Tuning a helical minibinder against LafX

The starting design is a minibinder of 64 residues, with two helices joined by a loop, lying against a mostly helical surface of LafX from Aeromonadaceae.

The target sequence, which may be one domain of the protein: MEKRNPVSPPAENPVPPAPSAACGRAELGPIFARLLMLQQSTAQACEAGQWGWLSELDKQLKKALEELAPYRHQLNARQRDLLQRFAEQYRAQWSRVRLQAEALDSQLDQLRQQHQGTLAYDWVSQLEDEA

The starting binder: PEEAEEMLLVILQRVLILWIIIMLLLPSSSGKKGGKKAEKEAEEALEEMEEMFESLMRRMRRRR

In silico complex, binder last:
């Protein structure tokens, strides 16, 4: 137990797993890494039209952001810049989602015109049975 | 039908996520102009997403 290597300079102190010294927030590094991976994955899912997969990725993204939230006051300038860039890219994905939602809205409008047809009855019955 | 449910879920989740991102960018304000720009653009996207979500919900409910 000798001397707890005091505040001594880094002379012998093998920079503790080091990079934590950059911001002293070791918990933040993995969170930001996951955010960056999710940013790429969500972009790919949007491009491919894989909306179910995108929904799953967004659940993971929300969890990562919630883990980040307690540390929001401790973000350094680099981390804050990364978050801003993430926000810009995430917002840019909305144009793709919006286009798909507009196409779906048009399809639903067409189904409403066919409401007098049998197809609409089947669809409504399915919704009621789910209860 | 399944596509409508998937899109509603996607839109809802993205609205919540954008709101969380805005909250994360707001509190510190250390990034003066940069942070404000990203926040503003995220708020505009959020409004568009909410409008689309409501439109889809109306379309699905009206066919009851």
């Amino acid at each position: 137990m000798e001397k707890r290597n005091p505040v001594s300079p880094p002379a012998e102190n093998p920079v503790p797993p080091a990079p934590s010294a950059a911001c002293g927030r070791a918990e933040l590094g993995p969170i930001f890494a996951r955010l960056l991976m999710l940013q790429q994955s969500t972009a790919q899912a949007c491009e491919a039209g894989q909306w179910g997969w995108l929904s799953e990725l967004d659940k993971q993204l929300k969890k990562a952001l919630e883990e980040l939230a307690p540390y929001r006051h401790q973000l350094n300038a680099r981390q804050r810049d990364l978050l801003q860039r993430f926000a810009e890219q995430y917002r840019a994905q909305w144009s793709r989602v919006r286009l798909q939602a507009e196409a779906l809205d048009s399809q639903l409008d067409q189904l409403r015109q066919q409401h007098q047809g049998t197809l609409a009855y089947d669809w409504v019955s399915q919704l009621e049975d789910e209860a | 039908p399944e596509e409508a449910e998937e899109m509603l879920l996607v839109i809802l989740q993205r609205v919540l996520i954008l709101w969380i991102i805005i909250m994360l960018l707001l509190p510190s304000s250390s990034g003066k102009k940069g942070g404000k720009k990203a926040e503003k653009e995220a708020e505009e996207a959020l409004e568009e997403m909410e409008e689309m979500f409501e439109s889809l919900m109306r379309r699905m409910r009206r066919r009851r």

The binder's first helix lays a mostly hydrophobic stripe along the target, interrupted by Q13 and R14. Its second helix runs past target W94, R98 and D105. All structures here are computed, and designs are judged by predicted interface scores instead of measured affinities. A script picks the mutations, applying each set to the best design so far.

The first design is I17->S/A38->D. Binder I17, in the first helix, sits among target D58, L61, K62 and Y90, while binder A38, in the second, rests on target Q84. The pair is predicted to impair binding, and the binder cannot be placed reliably. Small, polar serine probably fills the isoleucine's space poorly, though the aspartate could also be responsible.

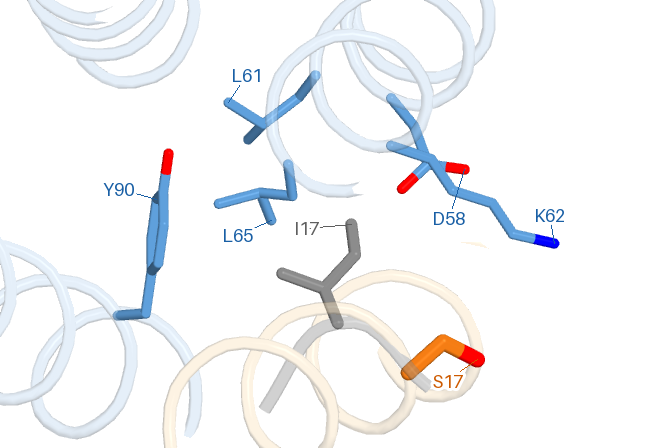
I17->S, with the old side chain in gray, the new one in orange, and target D58, L61, K62 and Y90 in blue. These views use one predicted model apiece and draw its polar contacts as dashes; the text goes by what most predictions agree on, which may be fewer bonds.

Next is L24->I/E41->Q. Binder L24 lies against target L65, A69, R72 and L83, and binder E41 is near another negative charge, target E88. This design is inferior by the score, with an uncertain pose. Isoleucine branches closer to the backbone than leucine and may fit differently, but the two mutations cannot be separated here.

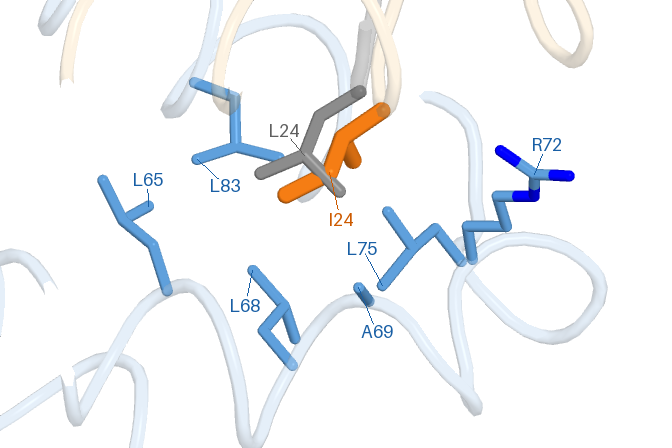
L24->I beside target L65, A69, R72 and L83.

In R14->Y/E48->L, both original residues form salt bridges. Binder R14 pairs with target D58 and hydrogen bonds to target Y90 and Q93; binder E48 pairs with target R98 and leans on target W94. The change is predicted to diminish binding. No dependable pose emerges, but losing both charge pairs is a plausible cause.

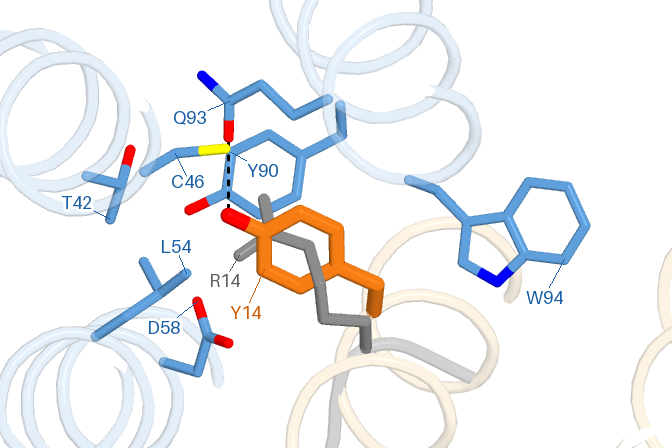
R14->Y among target L54, D58, Y90 and Q93.

Still on the starting sequence comes L25->D/A42->D/R62->Q. Binder L25 touches target L83 and Q84, binder A42 has no regular partner, and binder R62 is near the similarly positive target R112. Predicted binding is about unchanged, so the mutations are dropped. The new D25 only grazes target R80, while D42 forms a salt bridge with target R91 and Q62 makes no lasting contact. Better charge matching may offset lost packing.

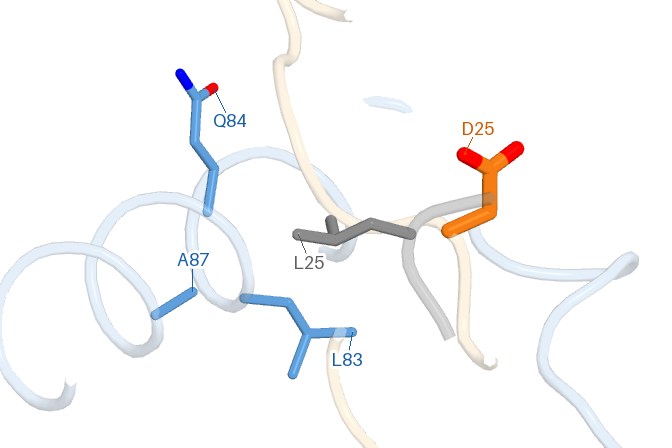
L25->D beside target L83, Q84 and A87.

P27->K/E48->D/R62->W changes a proline resting on target R72, the glutamate at target W94 and R98, and the arginine near target R112. Together they are predicted to improve binding, and all are carried forward. Binder D48 keeps the salt bridge and adds a hydrogen bond to target W94, while binder W62 lies against target R112. Either could help, as could removing a proline from a helix end, even though binder K27 brings a like charge to target R72.

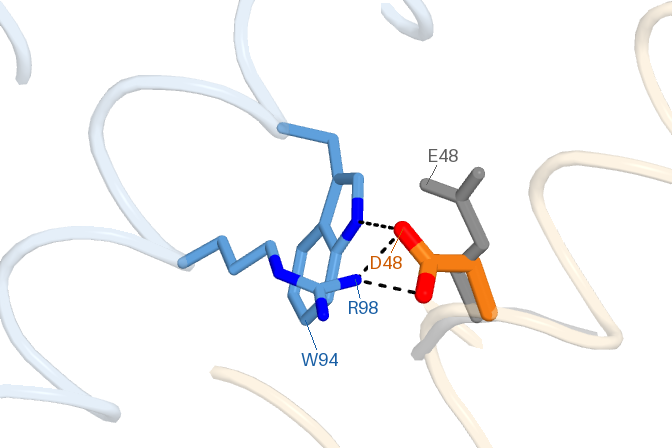
E48->D with target W94 and R98.

I17->V/L24->I follows, changing the binder residues that meet target L61 and Y90, and target L65 and A69, respectively. The result is far inferior by the score, and its placement is unresolved. Both substitutions stay hydrophobic, which suggests that exact size or shape matters at one site or both.

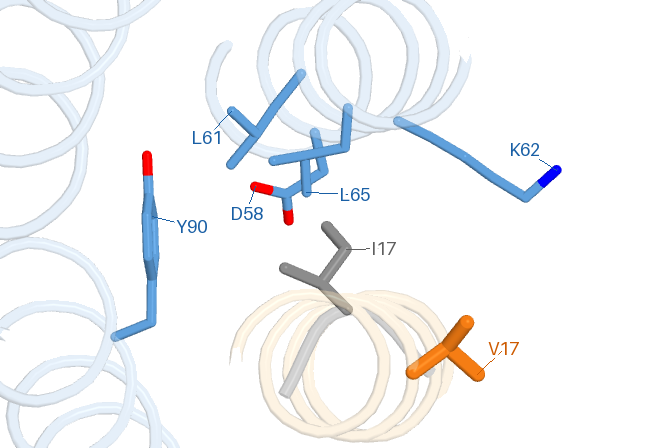
I17->V among target D58, L61, K62 and Y90.

With M7->I/R14->K, the binder swaps a methionine touching target W51, Q100 and L104, and the arginine linking target D58, Y90 and Q93. This is predicted to impair binding severely, leaving no trustworthy pose. Lysine keeps the charge but probably cannot reproduce arginine's spread of hydrogen bonds. Isoleucine may also lack methionine's reach.

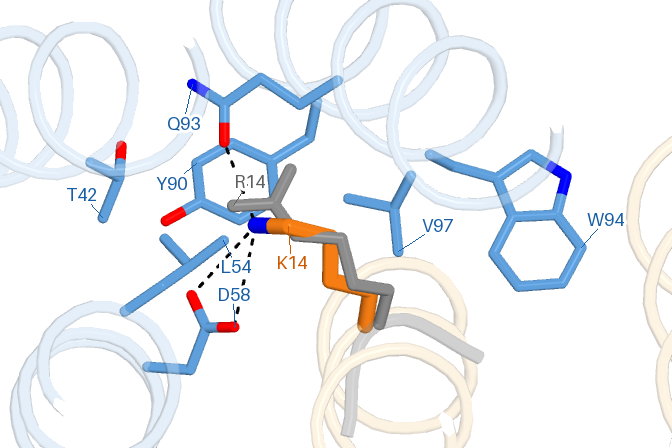
R14->K near target D58, Y90 and Q93.

Q13->Y/L24->I replaces a glutamine that hydrogen bonds to the side chain and backbone of target S55, plus the leucine beside target L65 and A69. Binding is predicted to diminish sharply, and the new contacts are unclear. Tyrosine may be too bulky, although the recurrence of L24->I in inferior designs makes it a suspect too.

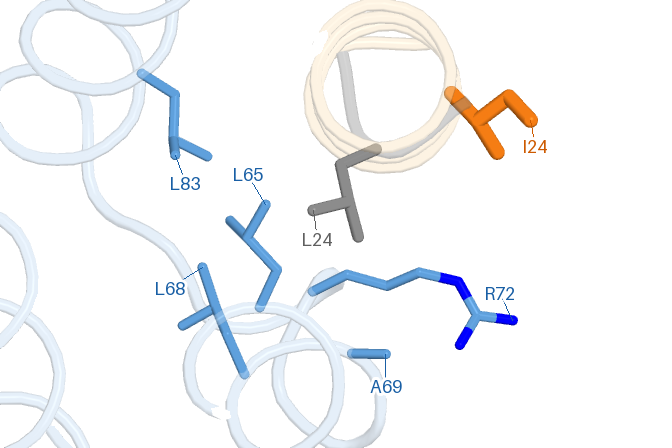
L24->I with target L65, L68, A69, R72 and L83.

E41->Q/A42->I alters neighbors in the second helix. In the best design so far, E41 sits near target E88 and forms a salt bridge with target R91, which binder A42 just brushes. The design is superior by the score, so both mutations stay. Both new residues lightly touch target R91, and I42 also skims target A87. These faint contacts explain little, though relief of repulsion from target E88 may outweigh the lost bridge. The result also points toward L24->I as the trouble in its earlier pairing with E41->Q.

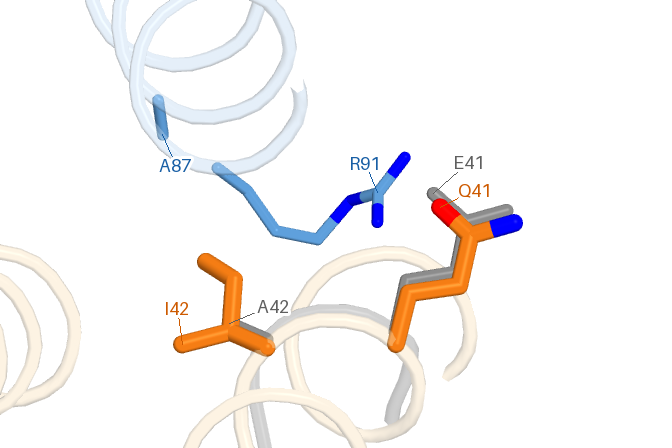
E41->Q/A42->I beside target A87 and R91.

The next design, A38->L/M49->A, enlarges the residue on target Q84 and shrinks one on target W94. It is predicted to impair binding greatly. Without a reliable structure, crowding at the first site and lost tryptophan packing at the second both remain possible.

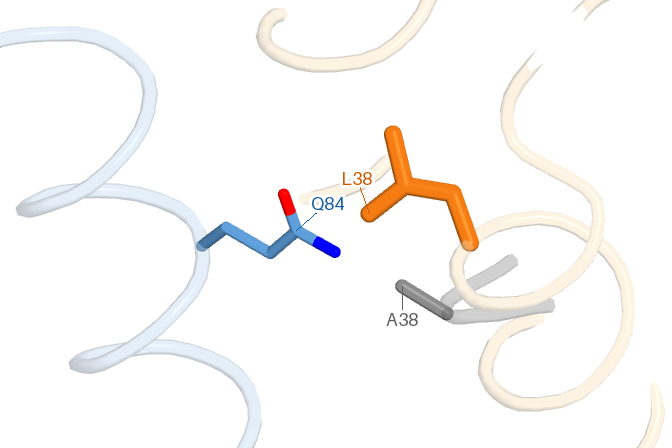
A38->L near target Q84, with the variant laid onto the earlier design's pose.

L9->S/L12->A removes two leucines from the first helix. Binder L9 hardly reaches target S55, and binder L12 has no consistent target contact. By the score the design is far inferior, and it finds no clear placement. Interface contacts do not explain this; perhaps the leucines support the binder's own fold.

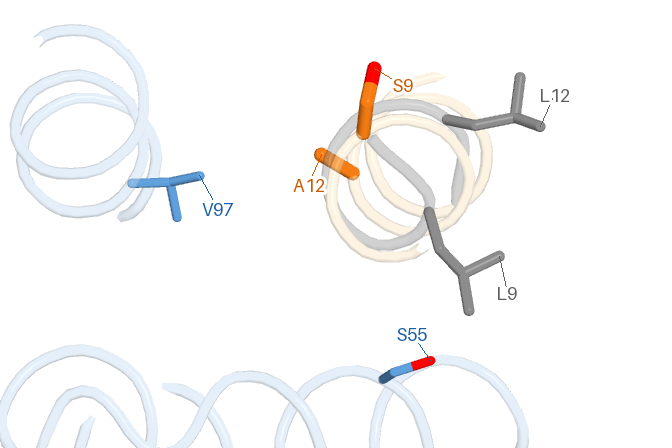
L9->S/L12->A with target S55 and V97, the variant overlaid on the earlier design's pose.

A4->M/S28->L changes opposite ends of the first helix, where A4 grazes target L104 and L108 and binder S28 rests on target R80. The pair is predicted to diminish binding. The binder shifts, bringing M4 onto target Q107 and L108, and its L28 onto target L65, L68, A69 and R72. Binder E6 and M7 lose target W51, so the new packing may come at the expense of a better alignment.

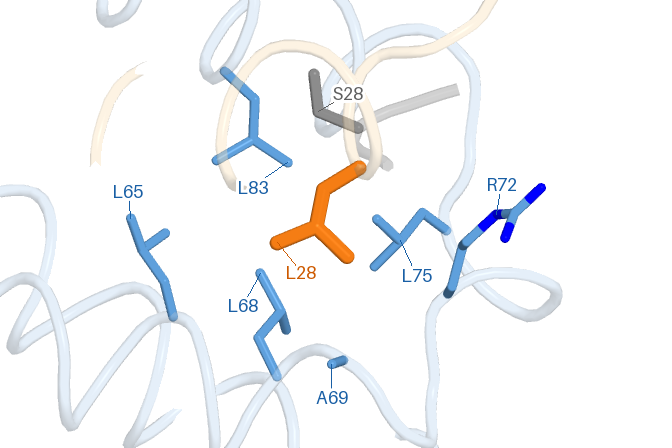
S28->L near target L65, L68, A69 and R72, with the old binder laid onto the new pose.

In L25->M/Q41->F, the outgoing leucine contacts target L83 and Q84, and the glutamine lightly meets target R91. A large impairment of binding is predicted, with the pose left in doubt. Methionine may fit less snugly, or phenylalanine may be awkward in such charged surroundings.

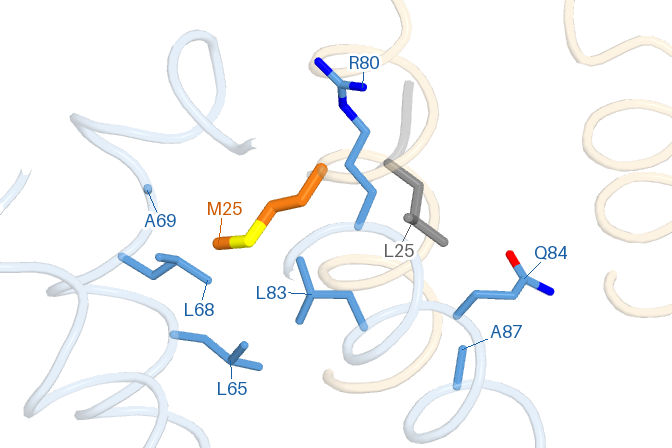
L25->M beside target R80, L83, Q84 and A87.

R59->K/M60->Y moves to the end of the second helix. Binder R59 lies on target L108 and forms salt bridges with target D105 and D109, but is also close to target R112. Binder M60 only brushes target L108. These mutations are predicted to boost binding and are kept. Binder K59 retains the packing and the bridge to target D105, while binder Y60 remains peripheral. The lysine no longer has target R112 close by, so reduced repulsion may contribute.

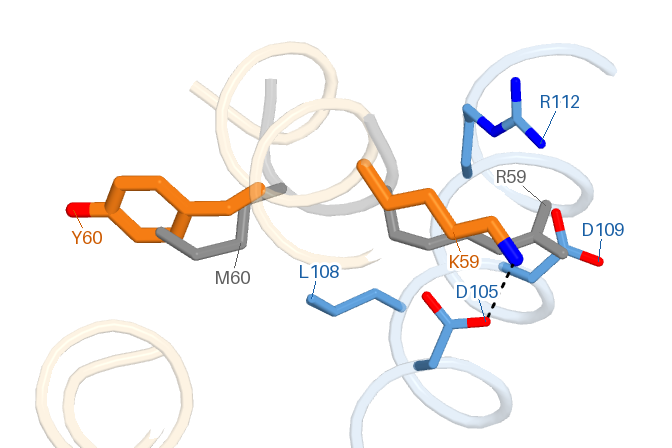
R59->K/M60->Y with target D105, L108, D109 and R112.

L16->D/W62->E replaces a first-helix leucine with no stable target partner and the tryptophan lying on target R112. Superior by the score, it becomes the best design so far. Binder D16 gains a salt bridge to target K62, while binder E62 makes no persistent contact. Elsewhere, the backbone of binder L56 gains a hydrogen bond to target D105. The new charge pair is an appealing explanation, though it is not tested alone.

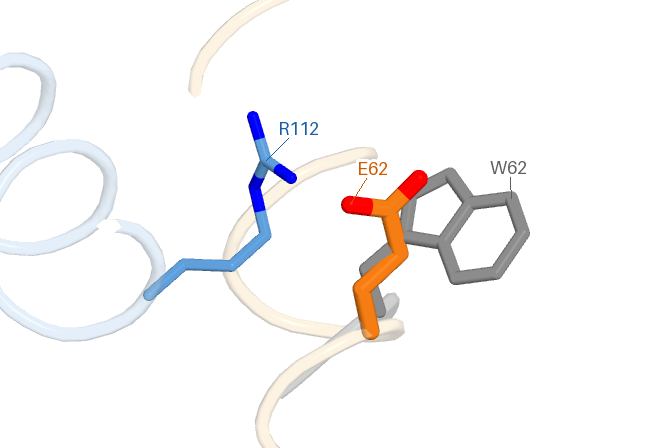
W62->E beside target R112.

I17->V/M49->A shortens the isoleucine among target D58, L61, K62 and Y90 and the methionine on target W94. It is predicted to diminish binding strongly and is discarded. Both smaller residues keep the same partners, so those contacts do not explain the drop. Looser packing might, and binder Q13 also loses its hydrogen bond to the backbone of target S55.

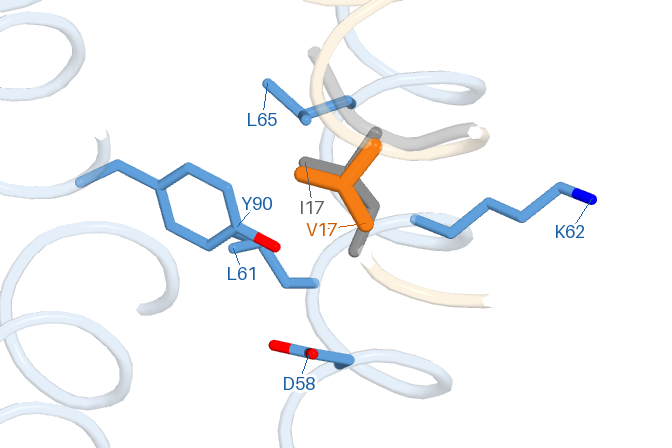
I17->V with target D58, L61, K62, L65 and Y90.

The best design overall is far superior to the start by the score and has a confidently predicted interface. It carries L16->D/P27->K/E41->Q/A42->I/E48->D/R59->K/M60->Y/R62->E.

Its sequence: PEEAEEMLLVILQRVDILWIIIMLLLKSSSGKKGGKKAEKQIEEALEDMEEMFESLMRKYRERR

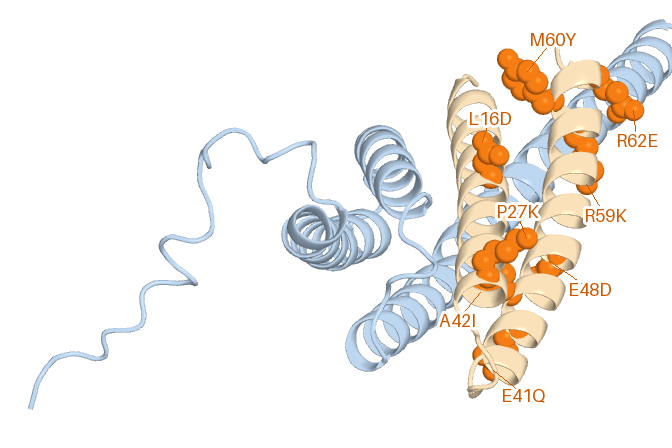
The final complex, with the target in pale blue, the binder in pale orange, and side chains that differ from the start as orange spheres.

Against LafX, the predictions favor keeping the binder's hydrophobic core contacts: M7 and V10 on target W51, I17 between target L61 and Y90, I20, I21 and L24 around target L65, L25 on target L83, and I11, M49 and M52 on target W94. Within that surface, they favor glutamine at binder position 13 for target S55, and arginine at 14 for target D58, Y90 and Q93.

The predicted gains come around the edges, in designs with aspartate at binder position 16 for target K62, aspartate at 48 for target W94 and R98, lysine at 59 for target D105 and D109, and glutamine and isoleucine at 41 and 42 near target R91. Because mutations come in groups, each individual preference is an inference. With that caution, the predictions argue against shrinking binder I17 or M49, changing the branching of L24, replacing R14, enlarging both ends of the first helix, or stripping out L9 and L12 merely because they scarcely meet the target.